The target was an AraC family transcriptional regulator from Pseudomonadota.

Target sequence: MAAIGNGAFLLAACGLLDGRRAVTHWQCCDELARRHPQVRVEHAPIFVQDGPIWTSAGVTAGIDLCLRLVSNDCGHTLALALARHLVVFLVRPGSQAQFSASIELQSASGRFADLHAWVRRHLSADLSVPTLAARVNMSERSFVRHYRNAFGTTPAKAVERIRIETARNLLGETALPVKQIALRCGFGSVATLRRSFARAFDTSLHEYRERFRNA

Starting minibinder sequence: GLEKLYELFQFLSKIKKKYIIVEDFDPAELKKKGNLEKYVKEIKKNRKKYKYFIVVPPPKDDKKLDPYFDFII

Here is the predicted structure of the unmutated complex.
């Protein structure tokens, strides 16, 4: 049984989420937790499985969830073929793609909001831990600790996630050459972008771009 | 987008298993109109009969999913 976005409130009202991990739309996670204190509401993942129950953060994450159901019940080959037909991507379990929306949403408020906004505008710059820590007037050790506590990931992993998500958006929304996308997103080379993209999205840059050009 | 989700539901209807997917709602609309009690009753009634079924909001363009699924709330 699966709930997409705020459909989780219906499952909670049925008692089906009691004692279970669940996710809903990022604007509604605190409200779900408040109304249903027996539900283990998570903020980071775009979808969650807990036994027979599946929940997703929204309509886009609901597509990823449904493709995961197809993969589980019919195999990865069919799920990948269906994802290619719909011009969508199969999200790997525990991939950095699974957390990108949650990191962005959590960063919209709090101490690091200006840092993330600056990172998104300066993806080709030096985004090393020393540089980021200096920008927020913190030691590297304090920065990494507070950042991990706030977002459930390291600064280095978050930067990599922001870069690869931005590259995906540019591939789908623009005609920019792949070399220019790699430079703008701070990958240093097309080869580095290709490896990171294939790891995150289980598809090639060329396959991704061609599907969006023809869709 | 919602269109891609409905195309995916068409493919899911060809699988040997029936899916129960509860779509995104405004929780306030469920509470205000008594629709919550209606949907809870239908889910509980049908949970053991179907492994999966889909709850969708009313379509804006009169498109229906009934031919692809046994049950729509």
């Amino acid at each position: 049984m699966a709930a997409i976005g705020n459909g989780a409130f219906l499952l909670a009202a049925c008692g089906l989420l009691d004692g279970r991990r669940a996710v809903t739309h990022w604007q509604c996670c605190d409200e779900l937790a408040r109304r249903h204190p027996q539900v283990r509401v998570e903020h980071a993942p775009i979808f969650v499985q807990d036994g027979p129950i599946w929940t997703s953060a929204g309509v886009t994450a609901g597509i990823d969830l449904c493709l995961r159901l197809v993969s589980n019940d019919c195999g990865h080959t069919l799920a990948l073929a269906l994802a290619r037909h719909l011009v969508v991507f199969l999200v790997r379990p525990g991939s950095q793609a699974q957390f990108s929306a949650s990191i962005e949403l959590q960063s919209a408020s709090g101490r690091f909001a200006d840092l993330h906004a600056w990172v998104r505008r300066h993806l080709s710059a030096d985004l090393s831990v020393p540089t980021l820590a200096a920008r927020v007037n913190m030691s590297e050790r304090s920065f990494v600790r507070h950042y991990r506590n706030a977002f459930g990931t390291t600064p280095a992993k978050a930067v990599e996630r922001i870069r690869i998500e931005t590259a995906r958006n540019l591939l789908g929304e623009t005609a920019l050459p792949v070399k220019q996308i790699a430079l703008r997103c701070g990958f240093g080379s097309v080869a580095t972008l290709r490896r990171s993209f294939a790891r995150a999205f289980d598809t090639s840059l060329h396959e991704y771009r061609e599907r969006f050009r023809n869709a | 987008g919602l269109e891609k989700l409905y195309e995916l539901f068409q493919f899911l209807s060809k699988i040997k298993k029936k899916y129960i997917i509860v779509e995104d709602f405004d929780p306030a609309e469920l509470k205000k109109k008594g629709n919550l009690e209606k949907y809870v009753k239908e889910i509980k009634k049908n949970r053991k009969k179907y492994k999966y079924f889909i709850v969708v909001p009313p379509p804006k363009d009169d498109k229906k999913l009934d031919p692809y699924f046994d049950f729509i709330i």

All structures and binding changes described here were computational predictions, and none was checked by experiment.

## Mutant 1: K4I + I20G + P27L

K4I + I20G + P27L left predicted binding about unchanged, so the starting design remained the template, the best design so far. In the binder's first helix, I4 exchanged lysine's hydrogen bonds to the target backbone for nonpolar contact with target I63, V88 and F212. Binder G20 lost its hold on target M1 and A2, and L27 left target N6 and F9. Gains and losses may have balanced as the pose shifted.

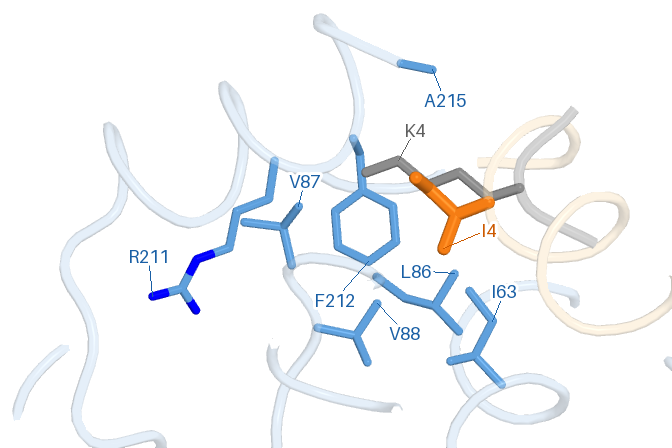
K4I beside target I63, L86, V88 and F212, with the old side chain gray, the new one orange and target residues blue. Only one of the repeated predictions is pictured each time, with dashes for its possible hydrogen bonds; the text counts only contacts that most of the models share.

## Mutant 2: G1S + L8A

G1S + L8A scored below the template. Binder L8 had reached from the first helix into a hydrophobic patch of target I63, C66, L67 and L86, while G1 had only grazed the target. The mutant could not be placed reliably. Alanine was plausibly too small for the patch, although G1S may also have contributed.

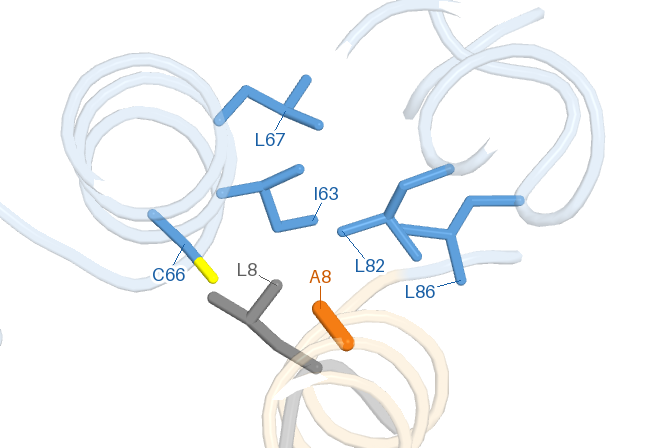
L8A among target I63, C66, L67, L82 and L86.

## Mutant 3: K4E + L12M + D24F

Predicted binding improved with K4E + L12M + D24F, which became the template. The flexible binder M12 kept leucine's contact with target C66 and also reached V70. Binder E4 gave up hydrogen bonds to target L86 and V87, and F24 gave up those to target I4 and N6.

The pose shifted, and the binder's second strand now paired with target A2 and I4 in place of its first. This rearrangement may have mattered as much as any one side chain.

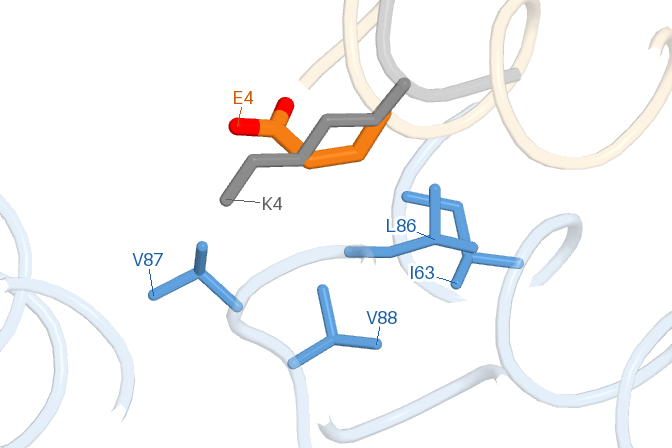
K4E near target I63, L86, V87 and V88.

## Mutant 4: I15Y + V55L

I15Y + V55L scored about level with the template and was not kept. Binder position 15, late in the first helix, moved from target V70 to C74 and L78. On the second strand, L55 exchanged target G7 for A3 and L11 while preserving its backbone hydrogen bonds. A somewhat larger aliphatic side chain thus seemed compatible with the strand pairing.

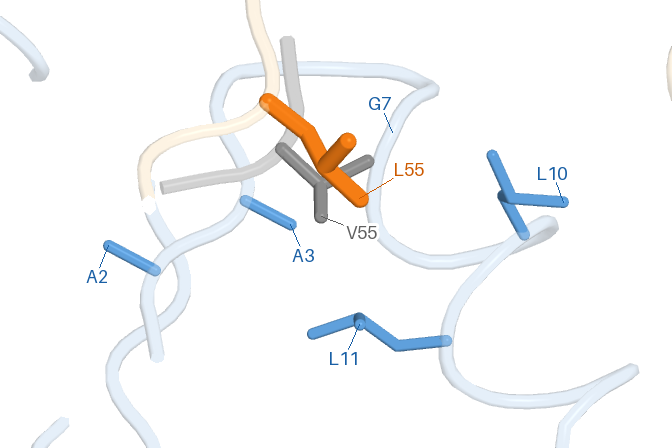
V55L beside target A2, A3, G7, L10 and L11.

## Mutant 5: Y19I + Y52W + V55N

Y19I + Y52W + V55N reduced predicted binding. Both binder tyrosines had hydrogen-bonded to target D73, and neither replacement did. Binder N55 lost the backbone pairing with target A2 and I4, along with valine's contact with G7 and L10, and the pose moved. Either the missing hydroxyls or a polar amide at a hydrophobic site could have been responsible.

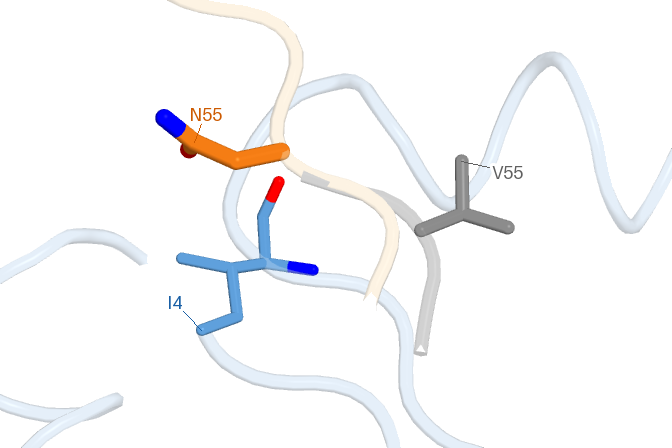
V55N next to target I4, with the old binder overlaid on the new pose.

## Mutant 6: L5Q + I54Q

L5Q + I54Q scored below the template. Binder L5, in the first helix, had lain against target I4, V59 and I63, but glutamine retained only V59. On the second strand, Q54 lost isoleucine's contact with target A2 and I4, and the binder shifted. Polar side chains were probably a poor cover for the nonpolar surface around target I4.

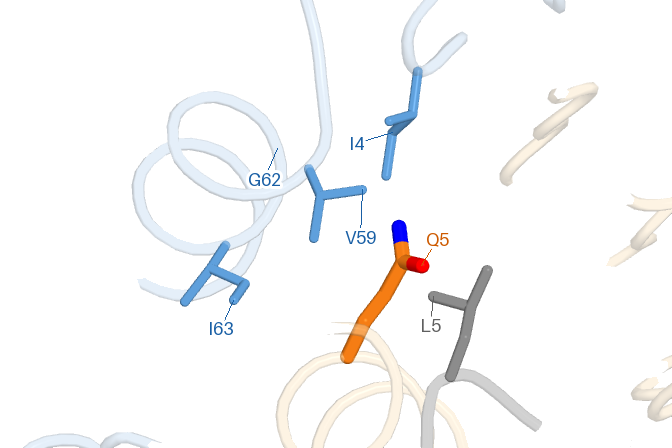
L5Q near target I4, V59, G62 and I63.

## Mutant 7: L5E + I43L

With L5E + I43L, predicted binding was reduced. Binder E5 no longer reached target I4, and nearby binder L8 slipped from target C66 and L67. In the third helix, L43 touched target M1 instead of L10 and C14. The result again suggested that position 5 needed a hydrophobic residue, though neither polar replacement was tested alone.

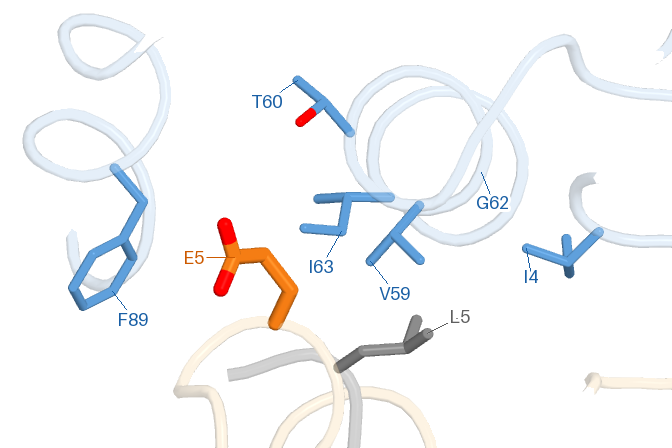
L5E among target I4, V59, I63 and F89.

## Mutant 8: L2I + L36I

Predicted binding was essentially unchanged by L2I + L36I, and the template stood. Binder I2, at the start of the first helix, still met target V59, and I36 in the third helix still only brushed target L10. Both sites apparently accepted different branching at the same size and hydrophobicity.

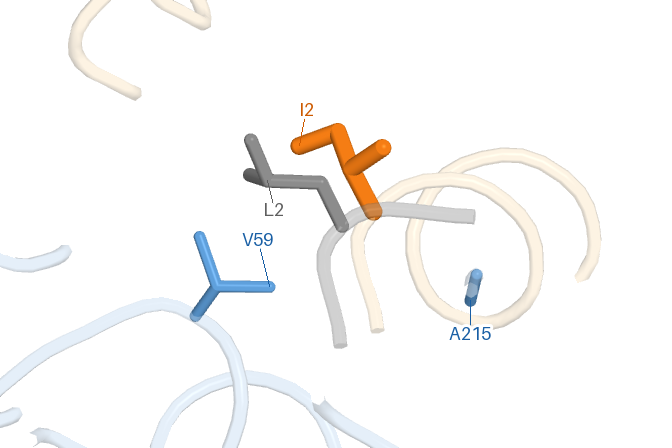
L2I with target V59 and A215.

## Mutant 9: P67K + I72L

P67K + I72L scored much like the template and was set aside. Binder position 67, in the fourth helix, had no lasting target contact with either residue. Near the binder's C terminus, L72 reached target F9 and formed a backbone hydrogen bond to R35. The pose also shifted, costing binder Y52 its packing against target L69 and D73, which may have offset the gain.

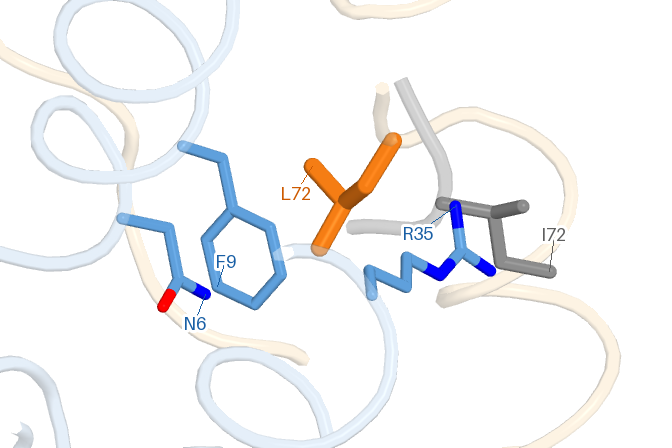
I72L near target N6, F9 and R35.

## Mutant 10: F11Y + Y39F

F11Y + Y39F made no clear difference to predicted binding and was not carried forward. In the first helix, binder Y11 stayed against target L82 and H85 and added a hydrogen bond to H85. In the third, F39 remained on target L10, although binder I43 and V55 lost touch with that residue. The extra bond may have been worth little, since such bonds compete with water.

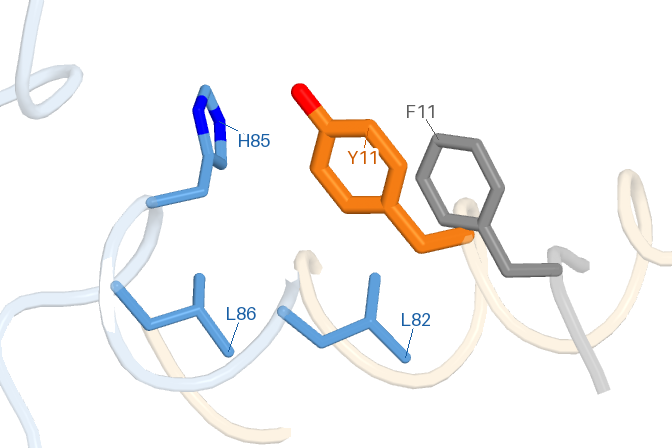
F11Y beside target L82, H85 and L86.

## Mutant 11: L8Y + P67D

L8Y + P67D scored far below the template. No dependable model of the complex emerged. Binder P67 had made no steady contact, whereas L8 had nestled among target I63, C66, L67 and L86. The likelier cause was therefore tyrosine, whose bulky ring and hydroxyl may not have fitted, but an effect of P67D could not be excluded.

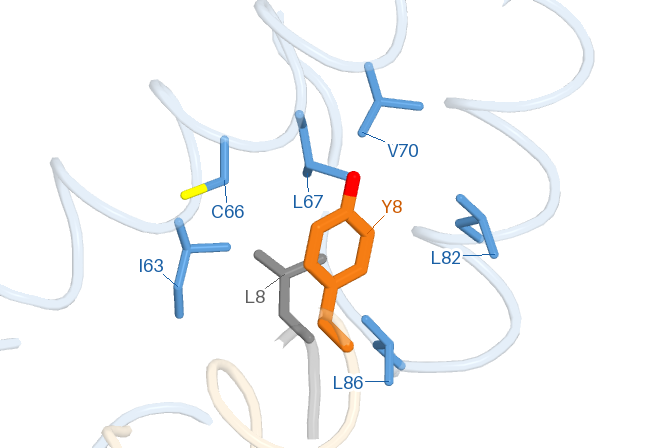
L8Y among target I63, C66, L67, V70, L82 and L86.

## Mutant 12: I54F + D61E

I54F + D61E greatly improved predicted binding and became the template. Binder F54 kept isoleucine's contact with target A2 and I4 and extended to C66 and L69, spanning the target's strand and a neighbouring helix. Binder loop position 61 had no stable contact before or after. The larger ring probably supplied the gain by filling hydrophobic space, although it was not tested separately.

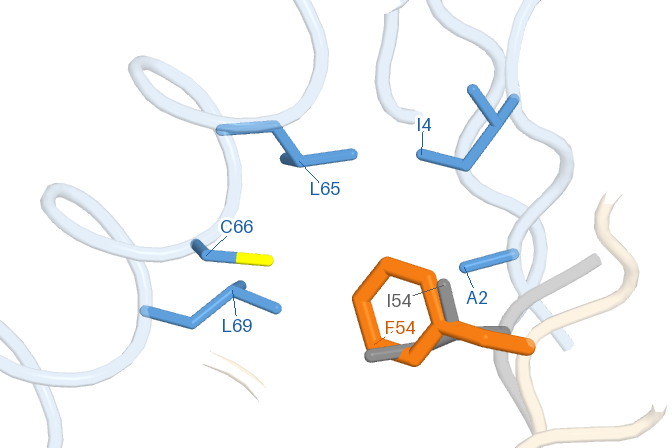
I54F among target A2, I4, L65, C66 and L69.

## Mutant 13: Y39E + P58V

Y39E + P58V scored above the template and took its place. Binder E39 lay against target L10 as tyrosine had, presumably through its methylene groups, and loop residue V58, like proline, made no lasting contact. Binder I43 gained contact with target C14, perhaps reflecting a better-seated third helix. These small differences did not fully explain the result.

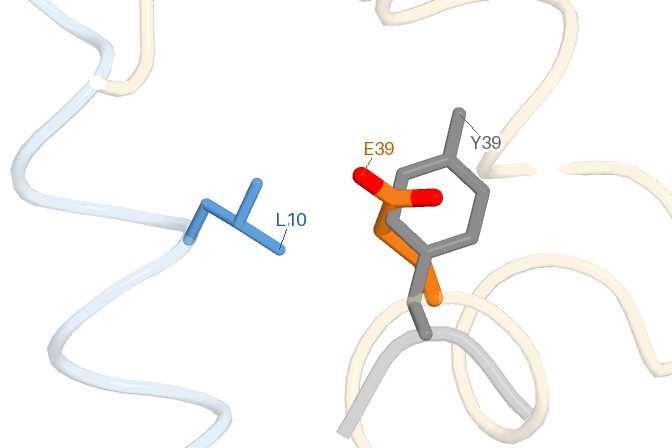
Y39E beside target L10.

## Mutant 14: D26S + P27L + E39Y

Predicted binding was sharply reduced by D26S + P27L + E39Y. Binder loop position 26 stayed off the target, L27 in the second helix grazed target N6, and the restored Y39 still met target L10. Elsewhere, binder I15 lost target V70 and binder L36 lost target A13, while other contacts formed. The contacts did not account for so large a drop; altering the adjacent aspartate and proline may have disturbed the start of the second helix.

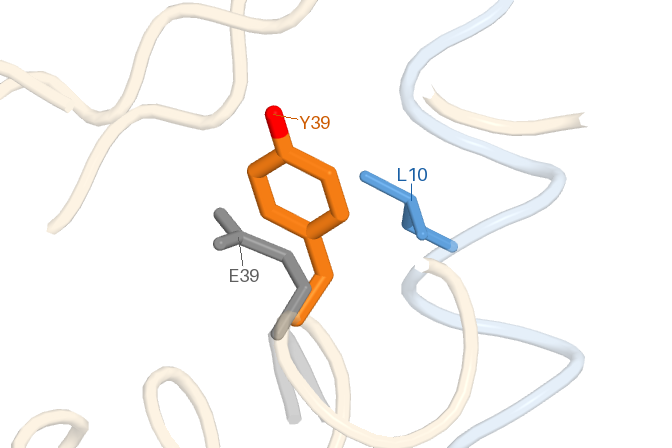
E39Y beside target L10, with the old binder overlaid on the new pose.

## Mutant 15: G1S + P27L

G1S + P27L fell far below the template in predicted binding. Binder G1 had only skimmed target V59 and I63, and P27 had made no steady contact, yet the mutant had no reliable placement. Direct contacts offered little explanation. Glycine and proline both have unusual backbone preferences, so the binder's own shape may have been affected.

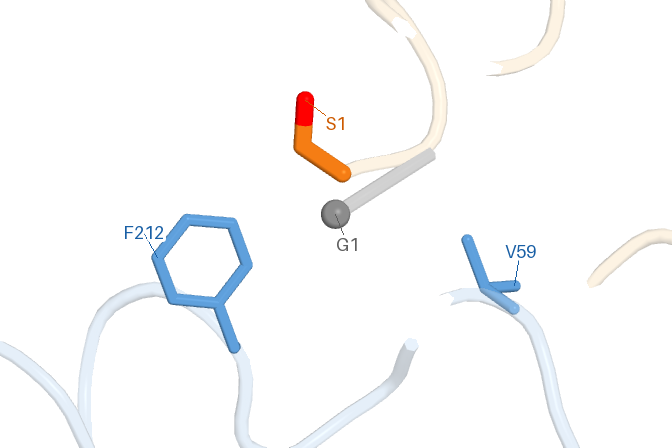
G1S near target V59 and F212.

## Mutant 16: E4D + I15F + F71M

E4D + I15F + F71M strongly reduced predicted binding. The shorter binder D4 touched target L86 instead of L90. Binder I15 had fitted against target V70, C74 and L78, but phenylalanine kept only C74, and M71 in the fourth helix lost target N6. With the pose shifting and both ends of the binder losing contacts, no single replacement could be blamed.

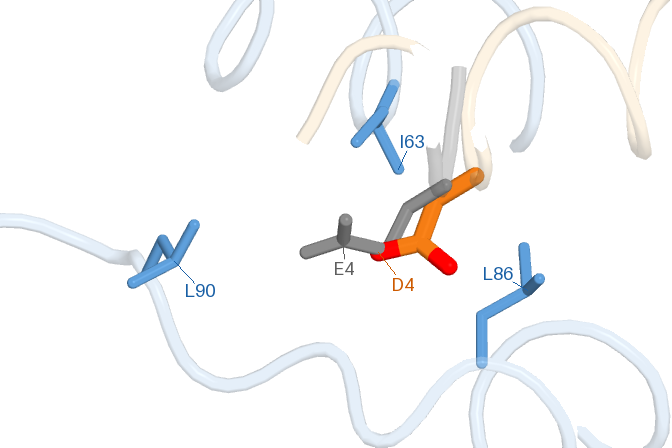
E4D near target I63, L86 and L90.

## Mutant 17: V56M + P57D

V56M + P57D left predicted binding about where it was, and the template was retained. At the end of the second strand, binder M56 maintained valine's contact with target I4, while D57 lost proline's contact with target G7. Binder F54 picked up target L69 as binder L5 released target I4. This end of the strand appeared fairly tolerant.

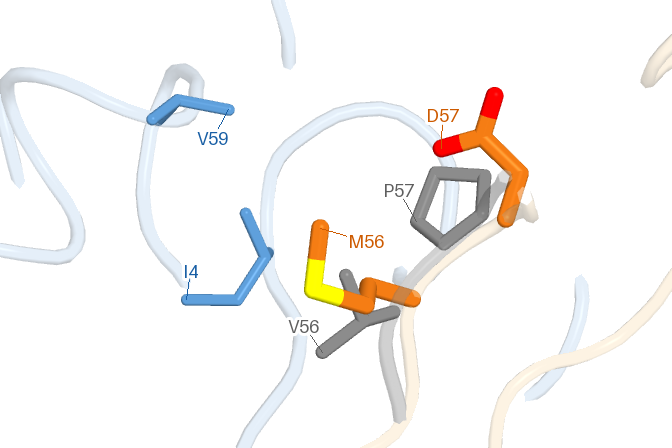
V56M + P57D near target I4 and V59, with the old binder overlaid on the new pose.

## Mutant 18: Q10K + P27L + P57D

Q10K + P27L + P57D scored below the template. Binder position 10, in the first helix, remained off the interface, while L27 reached target N6, F9 and L10, and D57 met N6. However, binder F25, E39 and F71 lost contacts along that same target helix, and binder K31 approached target R35. Displaced packing and repulsion between positive charges may have outweighed the new contacts.

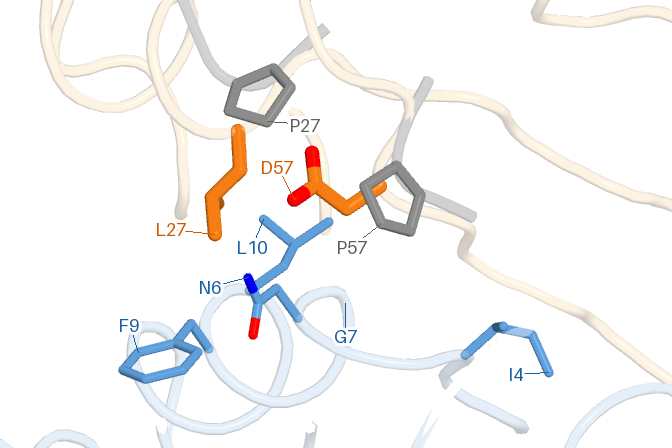
P27L + P57D beside target I4, N6, G7, F9 and L10.

## What the predictions favored

The best design was mutant 13, which carried K4E + L12M + D24F + Y39E + I54F + P58V + D61E. Its predicted binding was far above that of the start, and its interface was modelled with confidence.

Final sequence: GLEELYELFQFMSKIKKKYIIVEFFDPAELKKKGNLEKEVKEIKKNRKKYKYFFVVPVPKEDKKLDPYFDFII

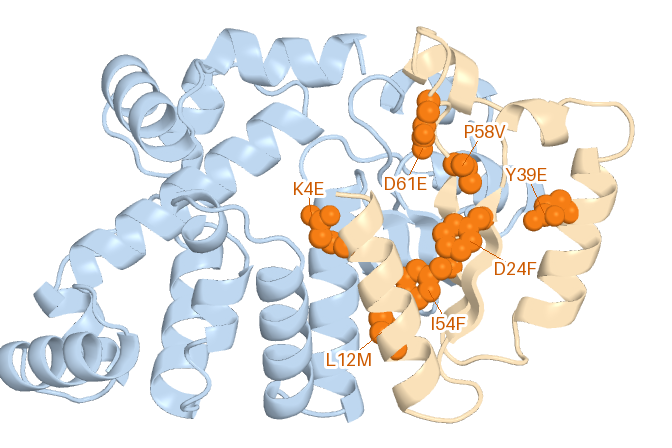
The whole final complex, with the target pale blue, the binder pale orange and side chains that differ from the start as orange spheres.

The predictions favored a binder helix presenting a hydrophobic face to the target surface from V59 to L86. That face held leucines at binder positions 5 and 8, an aromatic ring at 11, methionine at 12 and isoleucine at 15. Beside it, binder F53 and V55 paired their backbones with target A2 and I4. Valine or leucine suited position 55, and phenylalanine at 54 accompanied the largest gain. At the edges, binder Y19 and Y52 offered hydrogen bonds and K51 a salt bridge to target D73, while binder I43 covered target L10 and C14.

The changes to avoid, all inferred from combined replacements, were polar residues at binder positions 5, 54 and 55, a much smaller or larger residue at 8, and removal of the tyrosines facing target D73. The predictions also favored keeping binder G1 and, in the later templates, P27, even though both had little direct contact there.